Mutations in a nanobody against a bacterial phosphomevalonate dehydratase small subunit-like protein

The target is a bacterial phosphomevalonate dehydratase small subunit-like domain-containing protein.

Target sequence: MVLHGRKVIGGIAAGEALVSKMPLMGWGNVDAQHGYTVERNHPLYEVPYKGKVLVFTEPRGSGGFVGYGASRNFGTQPAAFLYRKGNNITIFAAMVMNVPTVTDFDQDPTEVIETGDYVVVNGDLGLVEVTKRALSGV

Starting nanobody, numbered sequentially like the target: QVKLEESGGGLVQAGGSLRLSCAASGRTSSIDFMGWFRQTPGKERELVAAIDRDGSEIHYADSVKGRFTISRDNAKSTVYLQMNSLKPEDTAVYYCAAVLDDDISGYWGPGTQVTVSS

Predicted starting complex, target first:
Amino acid sequence: MVLHGRKVIGGIAAGEALVSKMPLMGWGNVDAQHGYTVERNHPLYEVPYKGKVLVFTEPRGSGGFVGYGASRNFGTQPAAFLYRKGNNITIFAAMVMNVPTVTDFDQDPTEVIETGDYVVVNGDLGLVEVTKRALSGV
Amino acid sequence: QVKLEESGGGLVQAGGSLRLSCAASGRTSSIDFMGWFRQTPGKERELVAAIDRDGSEIHYADSVKGRFTISRDNAKSTVYLQMNSLKPEDTAVYYCAAVLDDDISGYWGPGTQVTVSS
């Protein structure tokens, strides 16, 4: 399956998808050293995102981009970002994280991609290839 | 489109101060967030400070809090970084960045070198 979106940050990355239908907050709600959110009641509470293709709606609040930058300093950043909706906040967040990033998809990526799917992100072309997780061996 | 030009970089002794400026031209009325990033050789670019259009949201990297101050003059379409109590580890190329509220593209300046001697 292929999703089409708009380039924000170029480059090619691949990895297992980590999907959140809730926005992620930066600030003090990111444990940058371990690379996960510590926002209570978030679906990804204490779920590591290092090396994952992180799929979510948008960063929550203005401070989201600072927390992502701190993960990068510890080497816990995701492999790529996929936003459902682009705006100035999500663009600045992508600039801070500086990993391949695609947004404004022709389909909602949080509804099409499931955690554990294998995702290949072509940020230069705004293309995302999704291989659904494990029907092999079922 | 937006063009960004940094100035004010240079050589300074540890404990000293510098003020960086970034002048924007083009569609400057649409600029929302502006900020400063820095990069040392062999390392990845990192956020230093960011400020929104009206100054209601200001963010700093932990490594510069209390020493650096970002400010903005919208009449001049210019963002400033006042860097005090400079340390050798602040040595980097400093880049200005901006995003527009009606064009979902990010813009970068060419960068200005800051060198802090011990």

All structures and binding outcomes here are computer predictions, not measurements.

The first candidate carries p.Leu100Tyr in the binder's CDR3, where leucine only grazes target Asn88. The mutation is predicted to strengthen binding greatly and enters the running best. Tyrosine also only grazes Asn88, so the gain may be indirect: binder Phe33 now reaches Asn88, Asp52 meets target Phe65, and the Arg45 backbone hydrogen-bonds to target Asn98.

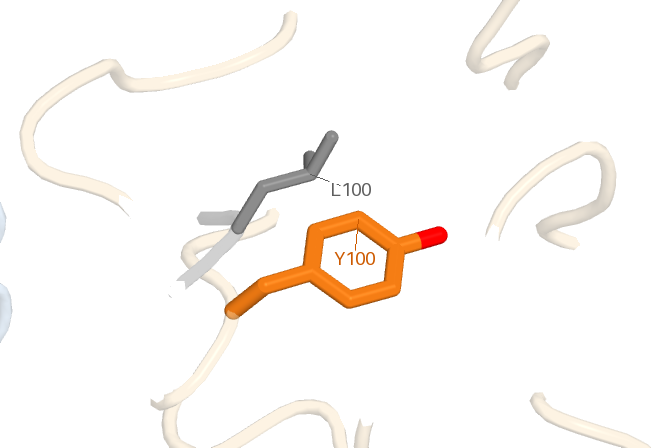
p.Leu100Tyr, with no target residue near enough to draw; close-ups show old side chains in gray, new ones in orange and target residues in blue. Throughout, dashed lines are the polar contacts of just the one model drawn; only those that persist from model to model count as bonds in the text.

The next candidate combines p.Phe33Asn in CDR1 with p.Ile104Asn in CDR3. Phe33 rests against target Phe65, Asn88, Ile89 and Phe92, while Ile104 lies against target Arg6 and hydrogen-bonds to it through the backbone. Predicted binding is much weaker. Asn104 keeps that bond and gains contacts with Asn87 and Asn88, but Asn33 retains only Phe92. Lost hydrophobic contact may contribute, though either mutation could be responsible.

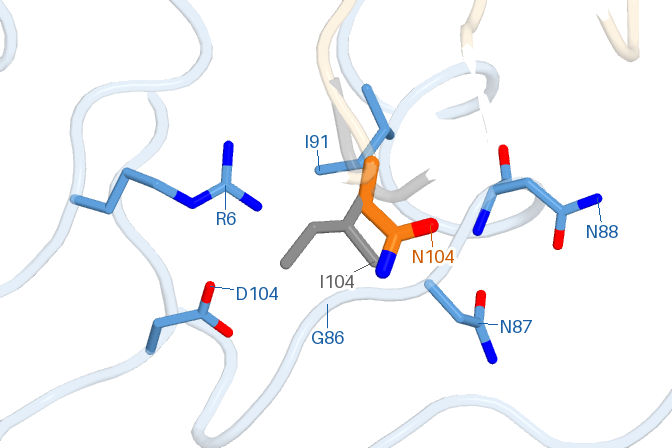
p.Ile104Asn with target Arg6, Gly86, Asn87, Asn88, Ile91 and Asp104.

In CDR3, p.Tyr100Ser and p.Asp101Tyr replace two residues that brush target Asn88. The pair is predicted to weaken binding sharply. Tyr101 settles against Asn88, but Ser100 has no stable contact and the binder shifts. The contacts that arrived with Tyr100 disappear, suggesting that its ring supports the pose.

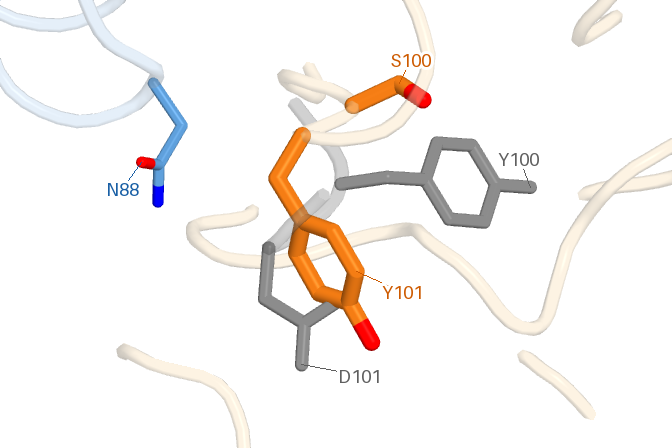
p.Tyr100Ser and p.Asp101Tyr with target Asn88.

The CDR2 mutation p.His59Asn removes a ring that touches target Phe65, Val66, Gly69 and Ala70 and hydrogen-bonds to Asn73 and the Gly69 backbone. It is predicted to weaken binding. Asn59 keeps only Phe65 and Val66, probably because it is too small to cover this helical surface.

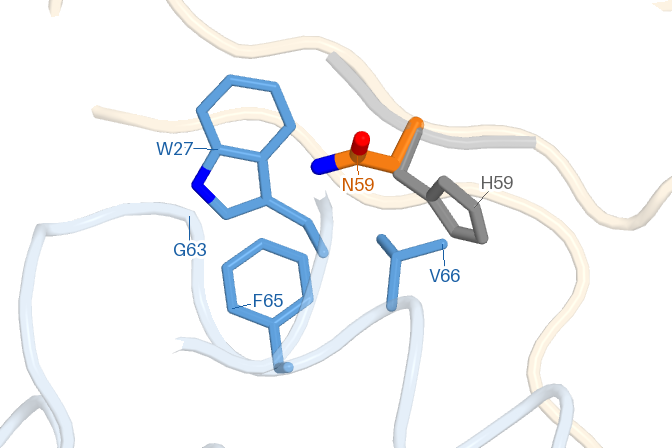
p.His59Asn, the old binder overlaid on the new pose, with target Trp27, Gly63, Phe65 and Val66.

Another candidate pairs p.Phe33Asn with p.Ser105Ala, changing the ring beside target Phe65 and Phe92 and a CDR3 serine that skims target Arg6 and Ile91. Modelled binding weakens substantially. Ala105 only skims Ile91, and Asn33 hydrogen-bonds to the target's Ser62 backbone but loses Phe65, Asn88 and Ile89. The new bond may be poor compensation for that packing.

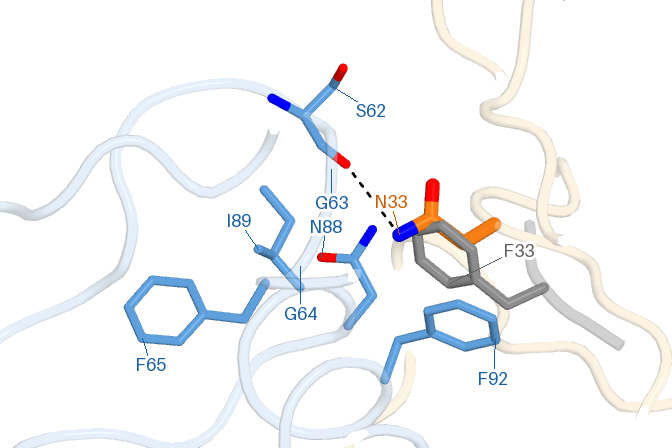
p.Phe33Asn with target Ser62, Phe65, Asn88, Ile89 and Phe92.

With p.His59Tyr and p.Ser105Asp, the histidine covering target Phe65, Val66, Gly69 and Ala70 changes along with the lightly engaged serine. Predicted binding is essentially unchanged, and the running best stands. Tyr59 covers the same residues and hydrogen-bonds to the Gly69 and Ala70 backbones, although bonds to target Asn73 are lost. Asp105 remains peripheral. Either ring appears to fit at position 59.

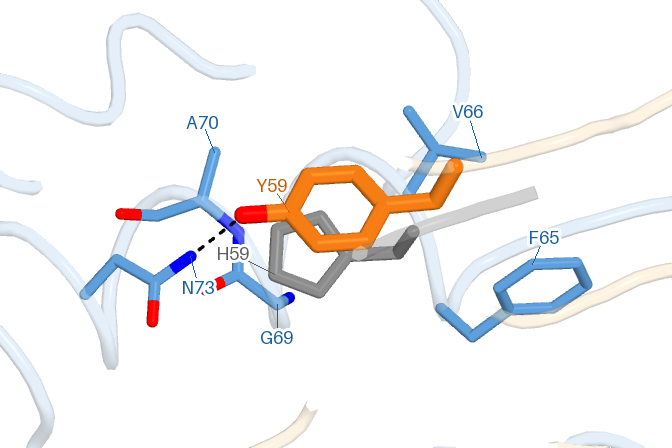
p.His59Tyr with target Phe65, Val66, Gly69, Ala70 and Asn73.

On its own, p.Ile104Asn replaces the hydrophobic side chain lying against target Arg6. This is predicted to weaken binding greatly. Asn104 keeps the backbone bond, touches Asn87 and hydrogen-bonds to the Gly86 backbone, but no longer packs against Arg6. Binder Phe33 also loses Asn88 and Ile89, so the cost may extend beyond the mutated site.

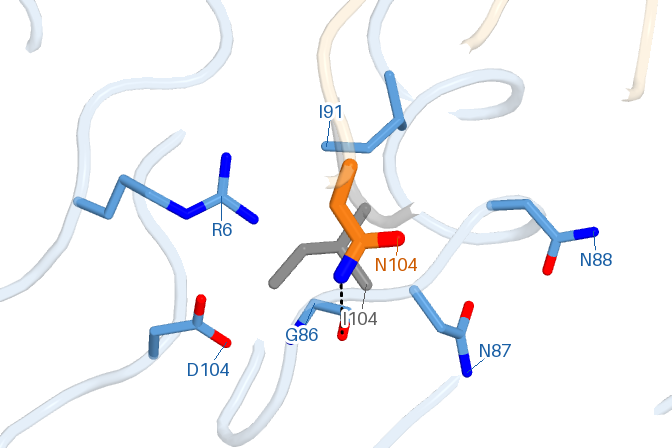
p.Ile104Asn with target Arg6, Gly86, Asn87, Asn88, Ile91 and Asp104.

The pair p.Asp32Thr and p.Tyr107Trp alters a CDR1 aspartate that hydrogen-bonds to target Asn88 and a CDR3 tyrosine that grazes target Met95. Binding is predicted to be far weaker. The complex cannot be modelled reliably, so the contacts offer no explanation.

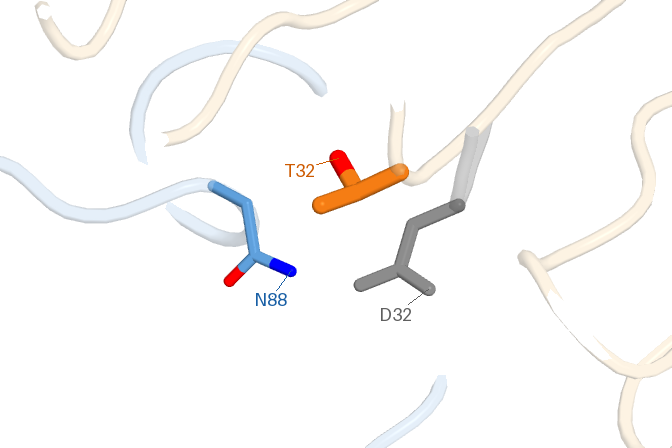
p.Asp32Thr with target Asn88.

Next, p.Val99Ala shortens a CDR3 residue resting on target Asn88 and Phe92, while p.Tyr100Leu restores leucine at the edge of Asn88. Predicted binding falls steeply, and the binder's placement is uncertain. Undoing the earlier gain from tyrosine probably contributes, leaving alanine's share unknown.

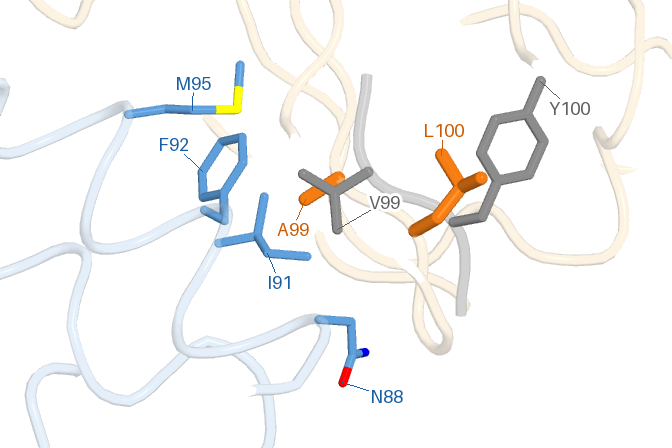
p.Val99Ala and p.Tyr100Leu with target Asn88, Ile91, Phe92 and Met95.

The following candidate carries p.Asp52Ser, at a CDR2 contact with target Phe65, and p.Ile104Leu, at the contact with target Arg6. Together they are predicted to weaken binding markedly. The binder shifts, Ser52 makes no lasting contact, and Leu104 keeps its backbone bond but packs against Asn87 instead of Arg6. Either lost contact could matter.

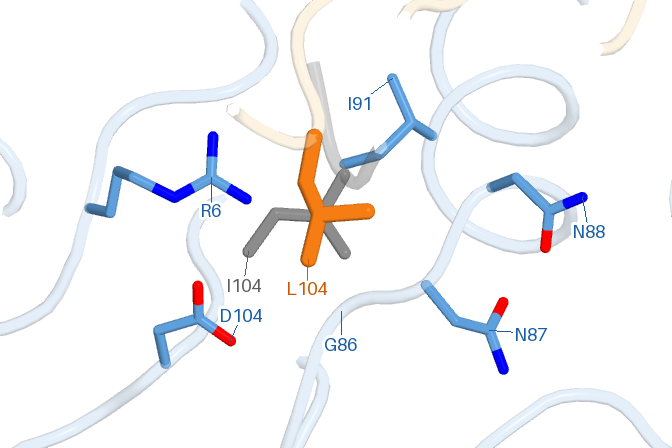
p.Ile104Leu with target Arg6, Gly86, Asn87, Asn88, Ile91 and Asp104.

The single mutation p.Phe33Ile replaces the ring touching target Phe65, Asn88, Ile89 and Phe92. Computed binding weakens. Ile33 reaches only Phe92, and binder His59 loses its hydrogen bonds to Gly69 and Asn73. Hydrophobicity alone therefore seems insufficient here.

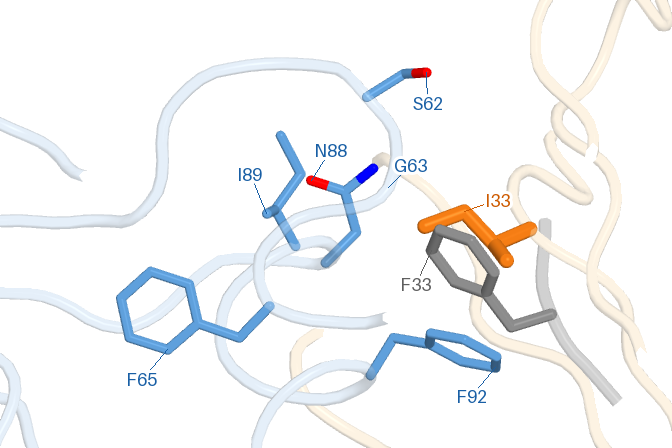
p.Phe33Ile with target Ser62, Phe65, Asn88, Ile89 and Phe92.

In CDR3, p.Ile104Tyr and p.Gly106Pro enlarge the residue against target Arg6 and a glycine that skims target Ile91 and Met95. The combination is predicted to weaken binding. Tyr104 spreads over Gly86, Asn87, Asn88 and Ile91, and Pro106 meets Val8, Ile91 and Met95. However, the binder moves and its Phe33 loses Phe65, Asn88 and Ile89, suggesting that the added bulk displaces CDR1.

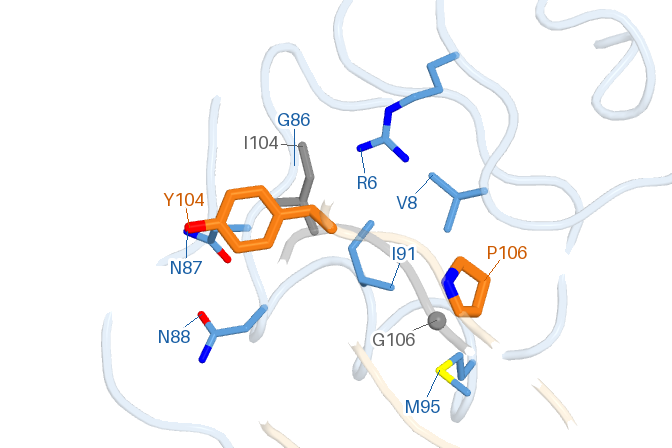
p.Ile104Tyr and p.Gly106Pro with target Arg6, Val8, Asn87, Asn88, Ile91 and Met95.

Another pairing, p.Phe33Leu with p.Ile104Lys, changes the contacts with the target's Phe65 patch and Arg6. It has little predicted effect on binding and is not retained. Lys104 keeps only the backbone bond to Arg6. Leu33 holds Phe65, Ile89 and Phe92, which may explain why it is tolerated where isoleucine is not.

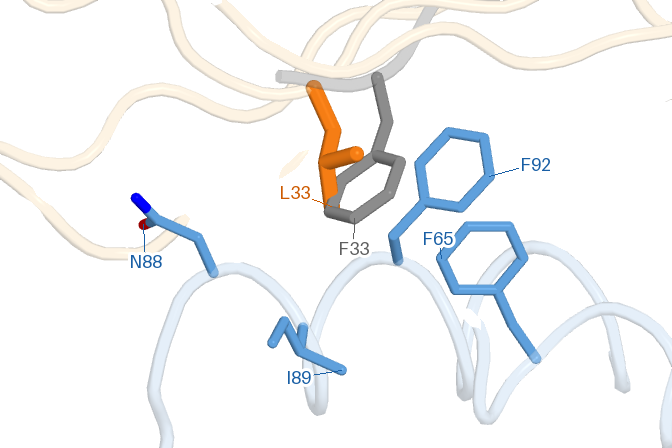
p.Phe33Leu with target Phe65, Asn88, Ile89 and Phe92.

The adjacent mutations p.Ile104Asn and p.Ser105His replace the isoleucine against target Arg6 and the serine that brushes it. They are predicted to strengthen binding, and both join the running best. Asn104 keeps the backbone bond, touches Asn87 and hydrogen-bonds to the target's Asp104, while His105 lies against Arg6. Since p.Ile104Asn alone fares poorly, histidine makes the difference in this background, perhaps by taking over the packing on Arg6.

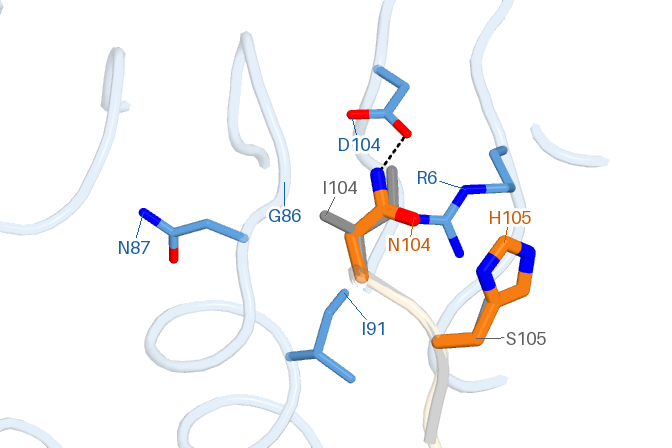
p.Ile104Asn and p.Ser105His with target Arg6, Gly86, Asn87, Ile91 and Asp104.

On this new background, p.Phe33Asn and p.Asp101Glu change the ring touching target Phe65, Asn88, Ile89 and Phe92 and an aspartate grazing Asn88. The pair is predicted to strengthen binding and is carried forward. Unlike in earlier candidates, Asn33 holds Phe65 as well as Phe92. Glu101 remains marginal, while binder Asn104 gains hydrogen bonds to Arg6 and the Gly86 backbone. This richer polar network may account for the gain, but neither mutation can be credited separately.

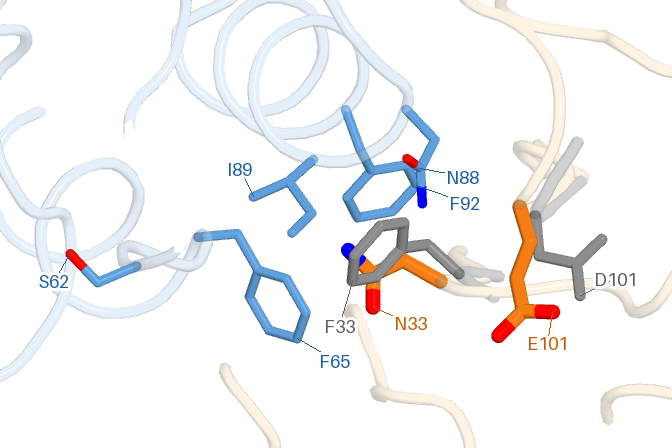
p.Phe33Asn and p.Asp101Glu with target Ser62, Phe65, Asn88, Ile89 and Phe92.

The mutation p.Gly106Ile adds a branched side chain where glycine skims target Ile91 and Met95. It is predicted to weaken binding considerably. Ile106 packs against both residues, so the contacts do not explain the loss; the loop may need glycine's small size or flexibility.

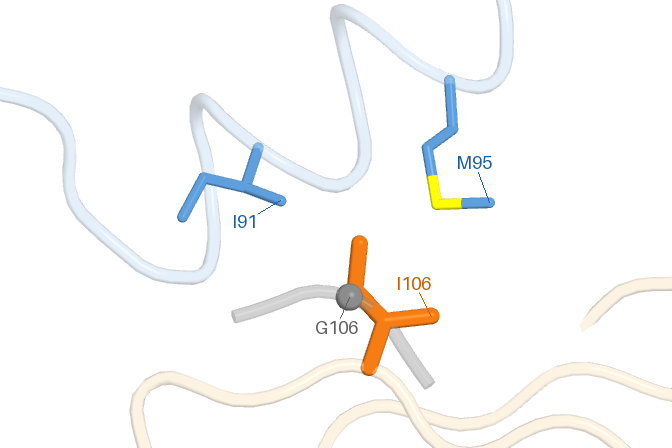
p.Gly106Ile with target Ile91 and Met95.

The best design overall carries p.Phe33Asn, p.Leu100Tyr, p.Asp101Glu, p.Ile104Asn and p.Ser105His. Its interface is modelled with confidence, and it is predicted to bind much more strongly than the starting nanobody.

Final sequence: QVKLEESGGGLVQAGGSLRLSCAASGRTSSIDNMGWFRQTPGKERELVAAIDRDGSEIHYADSVKGRFTISRDNAKSTVYLQMNSLKPEDTAVYYCAAVYEDDNHGYWGPGTQVTVSS

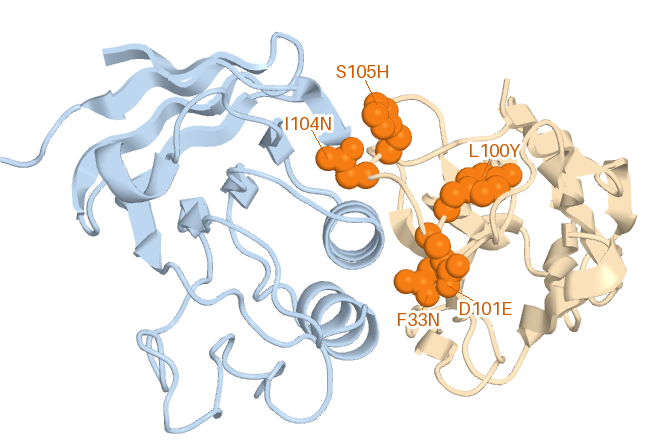
The final complex, with the target in pale blue, the binder in pale orange and side chains that differ from the start as orange spheres.

The predictions favor a binder that covers the target's hydrophobic helical residues Phe65, Phe92, Met95 and Val96, here using Asn33, Phe37, Leu47, Ala50, Asp52, Val99 and Trp108. Binder position 33 does best when it reaches both Phe65 and Phe92, as phenylalanine and leucine can, and as asparagine does only alongside Glu101, Asn104 and His105. Position 59 suits histidine or tyrosine against target Gly69 and Ala70, and position 100 favors tyrosine despite little direct contact.

At the polar edge, the predictions favor binder Asn104 bonding to target Arg6, Gly86 and Asp104, with His105 packed against Arg6. The best design also keeps the hydrogen bond from binder Asp32 to target Asn88 and the salt bridge from binder Glu44 to target Arg72. The predictions argue against isoleucine at binder position 33, asparagine at 59, Asn104 without His105, and replacing Gly106, even when a larger residue adds contacts.